The target is an MJ0042 family finger-like domain-containing protein from Cryptosporangium. Its site consists mainly of strands and adjoining loops, mixing nonpolar side chains, exposed backbone and charged groups.

Target sequence: MNSVDIEETDYAYVDGNAAAGPLQEVLAVEPTTVRGECSSCGRTSMLADTRVYLGGPGLVMRCRGCGSELMSLVSTPGVTRLDVSGISCLSFTTTDD

Starting design, an 88-residue minibinder: SNFYLRIPPSDFNKFWRKIEDLVYKGSKKASKKAVKLFRKFQKKYGLSKKELKELADYMRDYLLENDEDFREQGLEELWNEIVEEALN

The two are predicted to dock like this:
């Protein structure tokens, strides 16, 4: 019996630390210091607390609590796009030295 | 070209992962699924044959450059066969 479609969530995932390198290329901050509020469930999590699904030069990042997409990154010839529509708020830690 | 802008990032990433997995499985059944997936993706985003070929060539070239297992298992030939059939 053939399956009709293979869902992304049927694939293996890694923790959100795998996104640090790719995201560092498009952001001016250390990605591991970033927290994101999920627009679907309200959970705020560090990058490491997310599920990352890698695909070639890109990734999809999902909320560990509800599975909703938080971000997706894709690099293609001439353009790199970061979709953050699943995040209602990004927070960056600032510290006094 | 701008045709990549018609493809949502998450859909492109999911498509990439699915195609790569099917090519690595390498069976006749998996290859037929990969052909269907290329055709479904083409239809979903209105890609011309030229655009689909450009997309598939980009993916193959990326894998050849960045994935040692893809090179070592000789998967380029299977990839080309799948894409040729999908374009037919």
């Amino acid at each position: 019996m053939n399956s009709v479609d293979i869902e992304e969530t049927d694939y293996a995932y890694v923790d959100g630390n795998a996104a640090a390198g790719p995201l560092q290329e498009v952001l001016a901050v250390e990605p591991t210091t970033v927290r994101g509020e999920c627009s679907s469930c309200g959970r705020t999590s560090m990058l490491a607390d997310t599920r990352v699904y890698l695909g070639g030069p890109g990734l999809v990042m999902r909320c560990r609590g509800c599975g909703s997409e938080l971000m997706s990154l894709v690099s293609t010839p001439g353009v790199t796009r970061l979709d953050v529509s699943g995040i209602s708020c990004l927070s960056f830690t600032t510290t006094d030295d | 070209s701008n045709f990549y802008l018609r493809i949502p990032p998450s859909d492109f990433n999911k498509f990439w992962r699915k195609i790569e997995d099917l090519v690595y499985k390498g069976s006749k059944k998996a290859s037929k699924k990969a052909v269907k997936l290329f055709r479904k993706f083409q239809k979903k985003y209105g890609l011309s044959k030229k655009e689909l070929k450009e997309l598939a060539d980009y993916m193959r070239d990326y894998l050849l450059e960045n994935d040692e297992d893809f090179r070592e298992q000789g998967l380029e030939e299977l990839w080309n066969e799948i894409v040729e059939e999908a374009l037919n």

Nothing here was measured: all structures and outcomes are computed predictions. Each round mutates the best binder so far, called the template.

Is any binding penalty predicted from K14->F, at a lysine in the binder's first helix that only grazes target E8?

None; it's a bonus, and the variant becomes the template. F14 rests against target E7, E8 and Y11, so its ring probably covers surface that the flexible lysine left open.

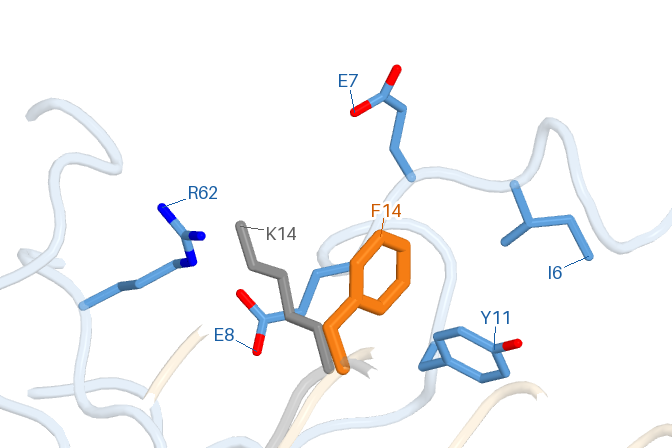
K14->F beside target E7, E8 and Y11, with the old side chain gray, the new one orange and target residues blue. The close-ups each come from a single predicted structure, whose polar contacts are dashed; the text counts only contacts that most of the models share.

Binder Y58 and Y62 flank target P57 and hydrogen-bond to the backbone of target S75 and G56, respectively. With Y58->F and Y62->F, would the binder hold on more firmly?

No, it is predicted to hold about as firmly, and the template stays. Both rings keep their packing without the hydrogen bonds, suggesting that the hydroxyls add little.

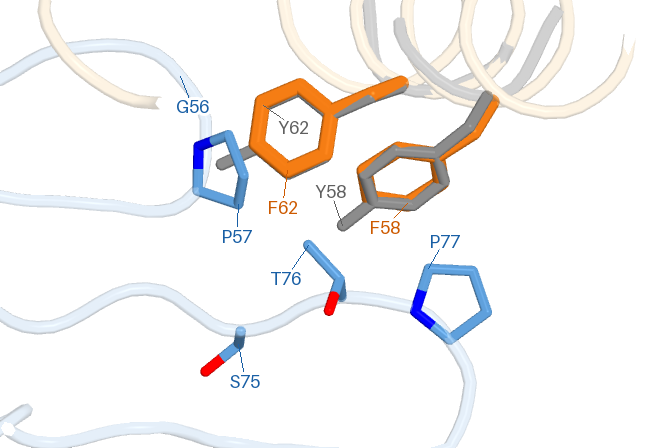
Y58->F and Y62->F near target G56, P57 and S75 to P77.

Binder L22 has no lasting target contact, while Y62 meets target G56 and P57. How do L22->E and Y62->W look for binding?

Promising: predicted binding improves, and both enter the template. W62 covers the same residues without tyrosine's hydrogen bond, and E22 finds no steady partner. The contacts do not explain the gain.

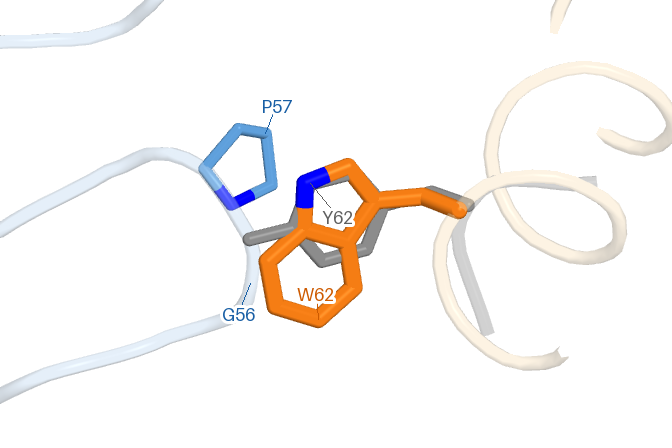
Y62->W beside target G56 and P57.

What is the expected affinity change for F12->N, which replaces a first-helix ring lying against target V74 and T76?

A decrease, so F12 stays. N12 only brushes target V74; a small polar amide is probably a poor cover for this patch.

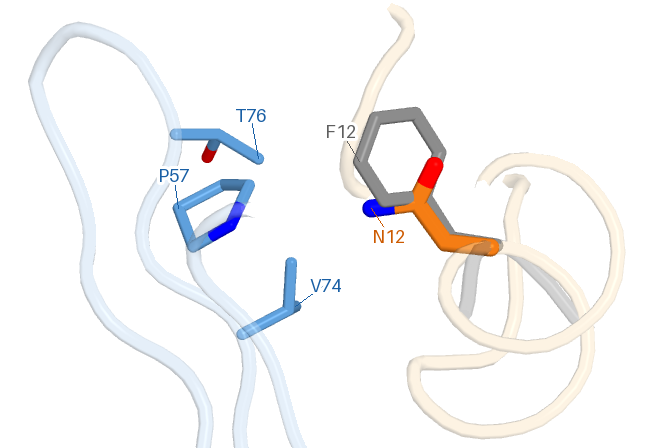
F12->N near target P57, V74 and T76.

In the binder's opening loop, Y4 and I7 make backbone hydrogen bonds to target R81, and Y4 lies over target T76 and P77. Should Y4->S with I7->F be avoided?

Yes, modelled binding drops, and the template stands. The backbone bonds survive, and S4 hydrogen-bonds to target T76 but misses P77. Losing the tyrosine ring may be the cost, though neither mutation is tested alone.

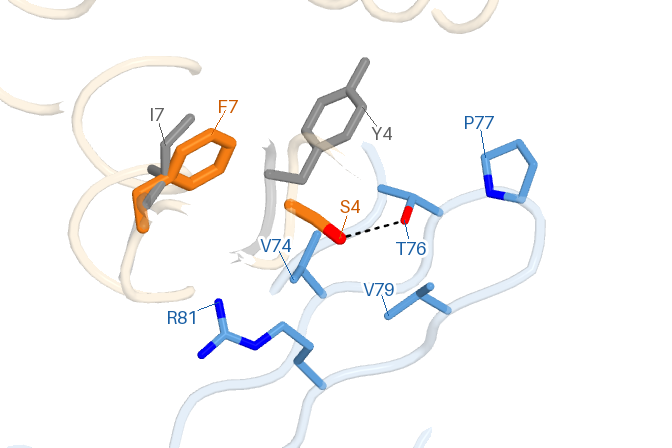
Y4->S and I7->F near target T76, P77 and R81.

Binder P8 skims target R81, and N13 touches target L59 and V60 while hydrogen-bonding to nearby backbone. Binder Y58 and W62 flank target P57. Is there a penalty from P8->K, N13->L, Y58->F and W62->Y?

No, predicted binding improves, and all four join the template. K8 forms a salt bridge with target E69, and L13 nestles against target G58, L59, V60 and V74. F58 keeps the ring contacts, and Y62 regains its hydrogen bond. The charge pair and nonpolar packing are plausible contributors, but their shares cannot be separated.

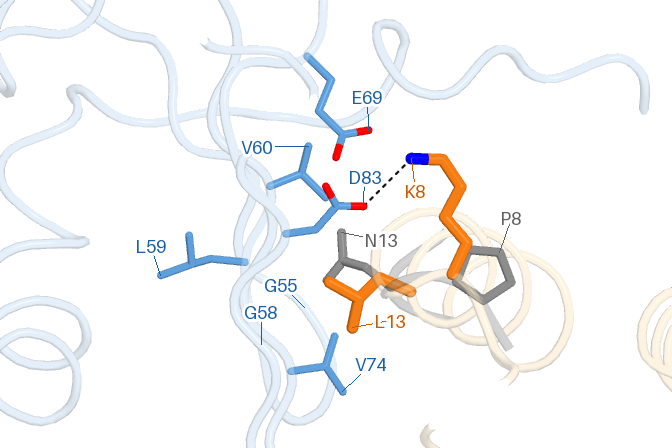
N13->L and P8->K among target G58, L59, V60, E69 and V74.

Binder K33, in the second helix, has no stable target contact, while Y62 meets target G56 and P57. Would K33->T with Y62->N tighten the hold?

No, the computed hold is about the same, and neither is kept. T33 just reaches target S3, and N62 grazes target P57. The ring at 62 may be dispensable, or new contacts from binder K18 and E22 to target S3 may compensate.

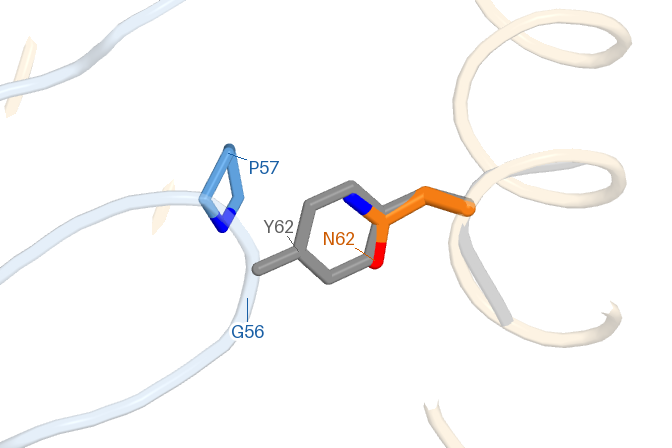
Y62->N beside target G56 and P57.

Binder Y4 and F58 both cover target T76 and P77, K8 pairs with target E69, and D21 hydrogen-bonds to target Y11. How do Y4->Q, K8->Q, D21->H and F58->V look together?

Very poor; predicted binding deteriorates sharply, and the template stays. Q4 hydrogen-bonds to target T76, V58 packs against that residue alone, Q8 loses the salt bridge, and H21 shifts to target I6. Losing two rings and a charge pair probably adds up.

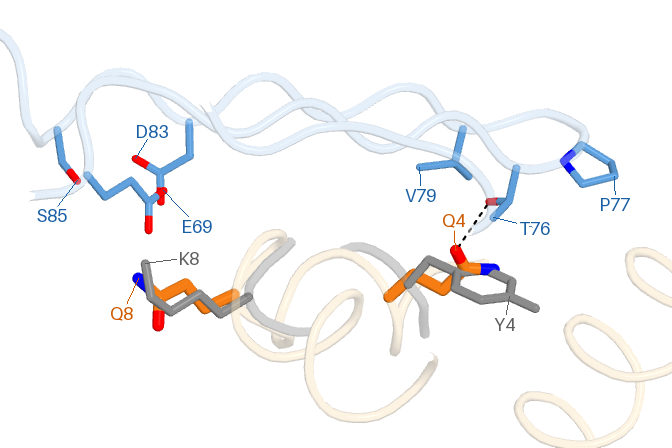
Y4->Q and K8->Q near target E69, T76, P77 and D83.

Binder I7 bonds through its backbone to target R81, and S10 hydrogen-bonds to target E69. What affinity change is expected from I7->E with S10->Q?

A large decrease, and both are discarded. The binder cannot be placed reliably, so its new contacts are unknown. Added negative charge near an acidic surface, or crowding at position 10, might be responsible.

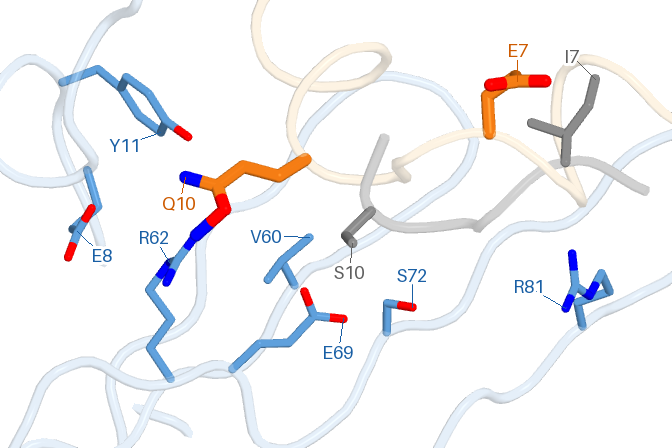
S10->Q and I7->E near target E8, E69 and R81.

Should S10->N, replacing only that first-helix serine beside target E69, be avoided?

Yes, predicted binding falls, and S10 remains. Yet N10 hydrogen-bonds to target E8 and E69 and touches target V60. These extra contacts do not explain the loss; perhaps the position suits a smaller side chain.

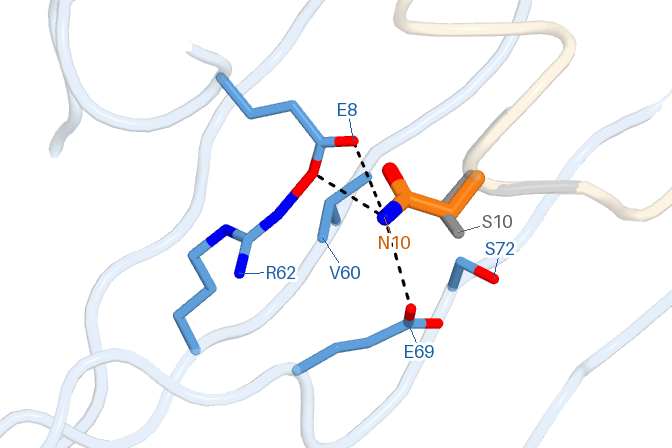
S10->N near target E8, V60 and E69.

Is there a penalty from Y62->W alone, where the third-helix tyrosine lies on target G56 and P57?

None is predicted, and no bonus either, so Y62 stays. W62 keeps the packing but loses the hydrogen bond to target G56, which again seems to matter little.

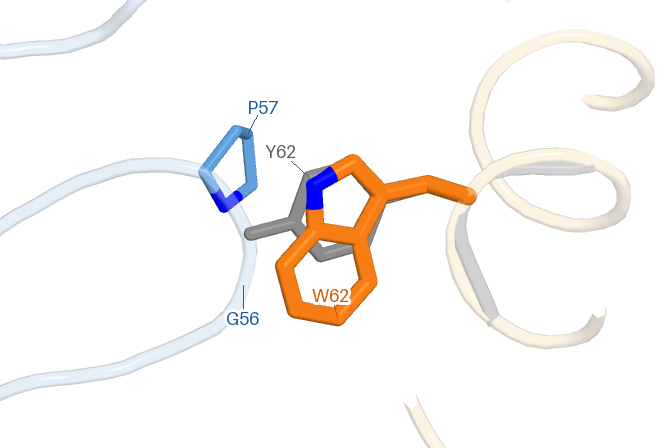
Y62->W next to target G56 and P57.

Binder R17, in the first helix, leans on target Y11 and hydrogen-bonds to the backbone of target L54. Would R17->Y make the binder hold more firmly?

No, less firmly in the prediction, so R17 is retained. Y17 touches target Y11, L54 and G55 and bonds to the backbone of target Y53 and G55. However, binder D21 loses target Y11 and binder F14 loses target E7, suggesting that the ring unsettles its neighbours.

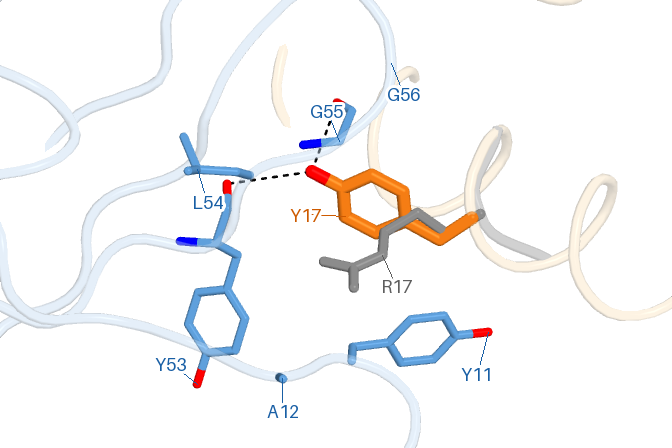
R17->Y among target Y11, Y53, L54 and G55.

How does W16->L look, given that this first-helix tryptophan sits against target G56 and P57?

Poor; modelled binding weakens, and W16 stays. L16 scarcely reaches either residue, probably because leucine lacks the broad, flat face that suits a glycine-proline loop.

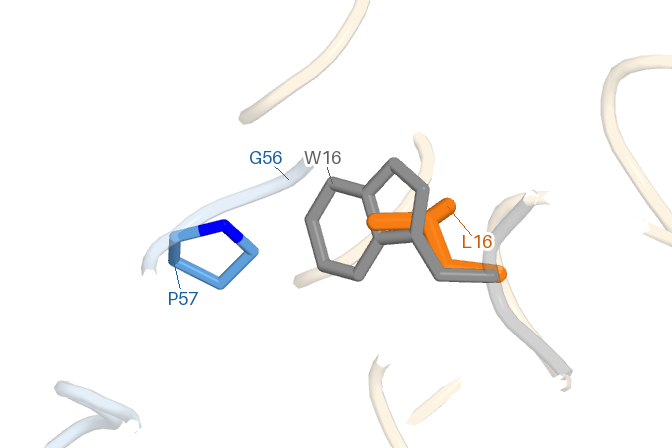
W16->L beside target G56 and P57.

Binder K8 pairs with target E69, and Y62 hydrogen-bonds to target G56. What is the expected affinity change for K8->G with Y62->F?

A decrease, leaving the template as it is. G8 merely skims target R81, while F62 keeps the ring's packing. Since position 62 tolerates other changes, the lost salt bridge or glycine's flexibility is the likelier cause, though neither is isolated.

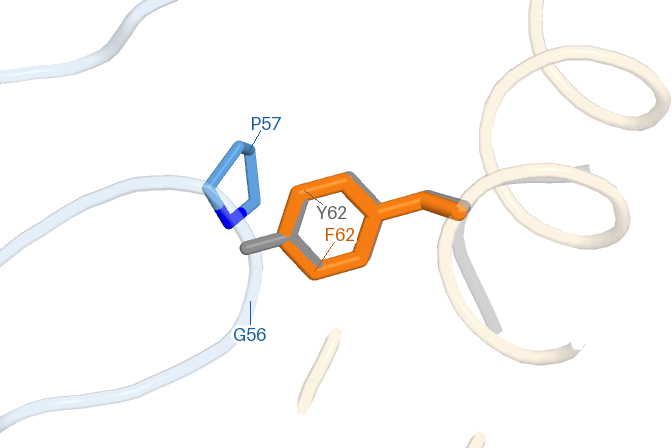
Y62->F beside target G56 and P57.

Binder P9 and F12 share target V74, R17 touches target Y11 and L54, and F58 covers target P57, T76 and P77. Should the combination of P9->A, F12->R, R17->K and F58->V be avoided?

Yes, predicted binding drops steeply, and none is kept. No trustworthy arrangement of the complex emerges. Shrinking nonpolar side chains while putting a charge on a nonpolar patch could explain it.

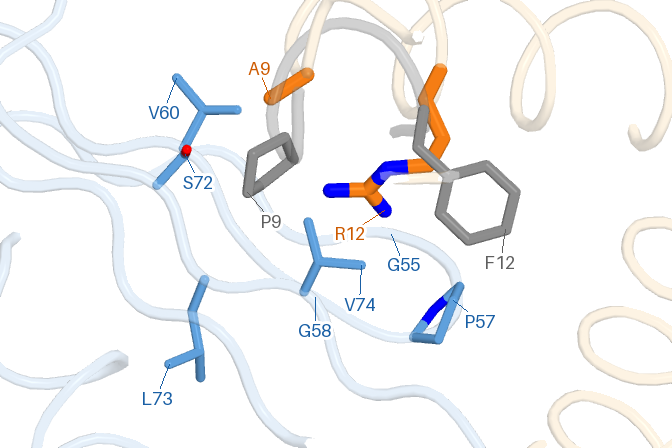
F12->R and P9->A near target P57, V60, S72 and V74.

Is there a penalty from F58->I, replacing only the third-helix ring over target P57, T76 and P77?

Yes, a large one is predicted, so F58 stays. I58 hardly meets target T76 and P77, and binder Y4 loses its packing on both. Isoleucine is also nonpolar, so the ring's shape and reach appear to matter, perhaps also in supporting the opening loop.

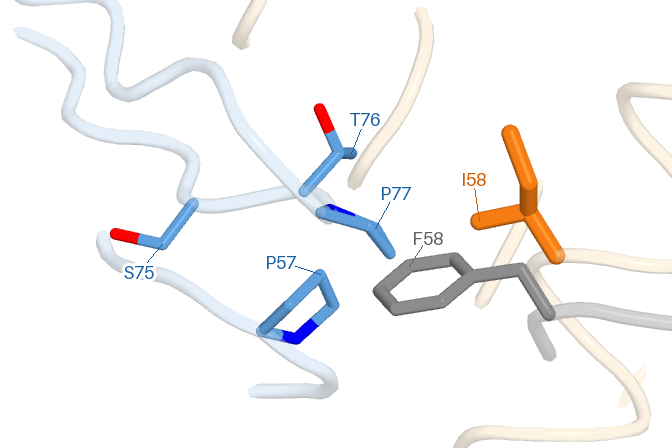
F58->I near target P57, T76 and P77.

Binder P9 rests on target V74, R81 and D83, and F12 on target V74 and T76. How do P9->Y and F12->H look for binding?

Very poor; computed binding deteriorates greatly, and both are rejected. The binder's placement is too uncertain to read contacts from. Tyrosine may be too bulky, or histidine too polar.

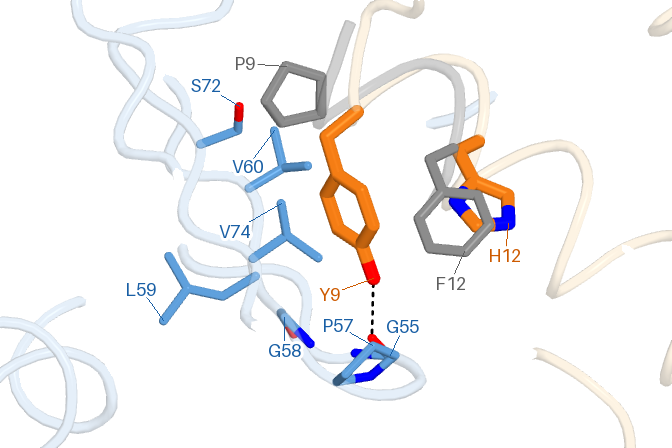
P9->Y and F12->H near target P57, V60, S72 and V74.

Which design ranks best overall?

The template from round six, which is predicted to bind far better than the start. It carries P8->K, N13->L, K14->F, L22->E and Y58->F, with position 62 back at tyrosine.

Its sequence: SNFYLRIKPSDFLFFWRKIEDEVYKGSKKASKKAVKLFRKFQKKYGLSKKELKELADFMRDYLLENDEDFREQGLEELWNEIVEEALN

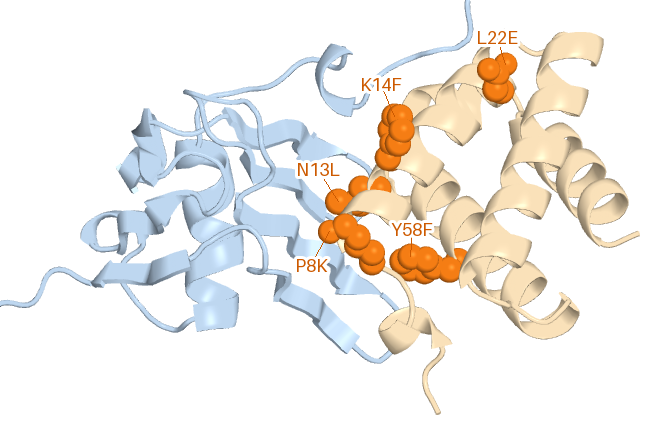
The whole final complex, with the target pale blue, the binder pale orange and side chains that differ from the start as orange spheres.

What does this target want from a binder?

The predictions favor aromatic rings at four binder positions: F12 on target V74 and T76, F14 by target Y11, W16 on target G56 and P57, and F58 or Y58 across target P57, T76 and P77. The best design also has compact P9 and nonpolar L13 against the target's strands, and an opening loop that bonds through its backbone to target R81 and lays Y4 over target P77, although these positions change only in combinations.

Among polar residues, the predictions favor small S10 and probably positive K8 near target E69, along with R17 beside target Y11. Binder position 62 is tolerant. They disfavor swapping the rings at 16 or 58 for aliphatic side chains, putting polar residues at 12, and enlarging position 10, even when that adds contacts.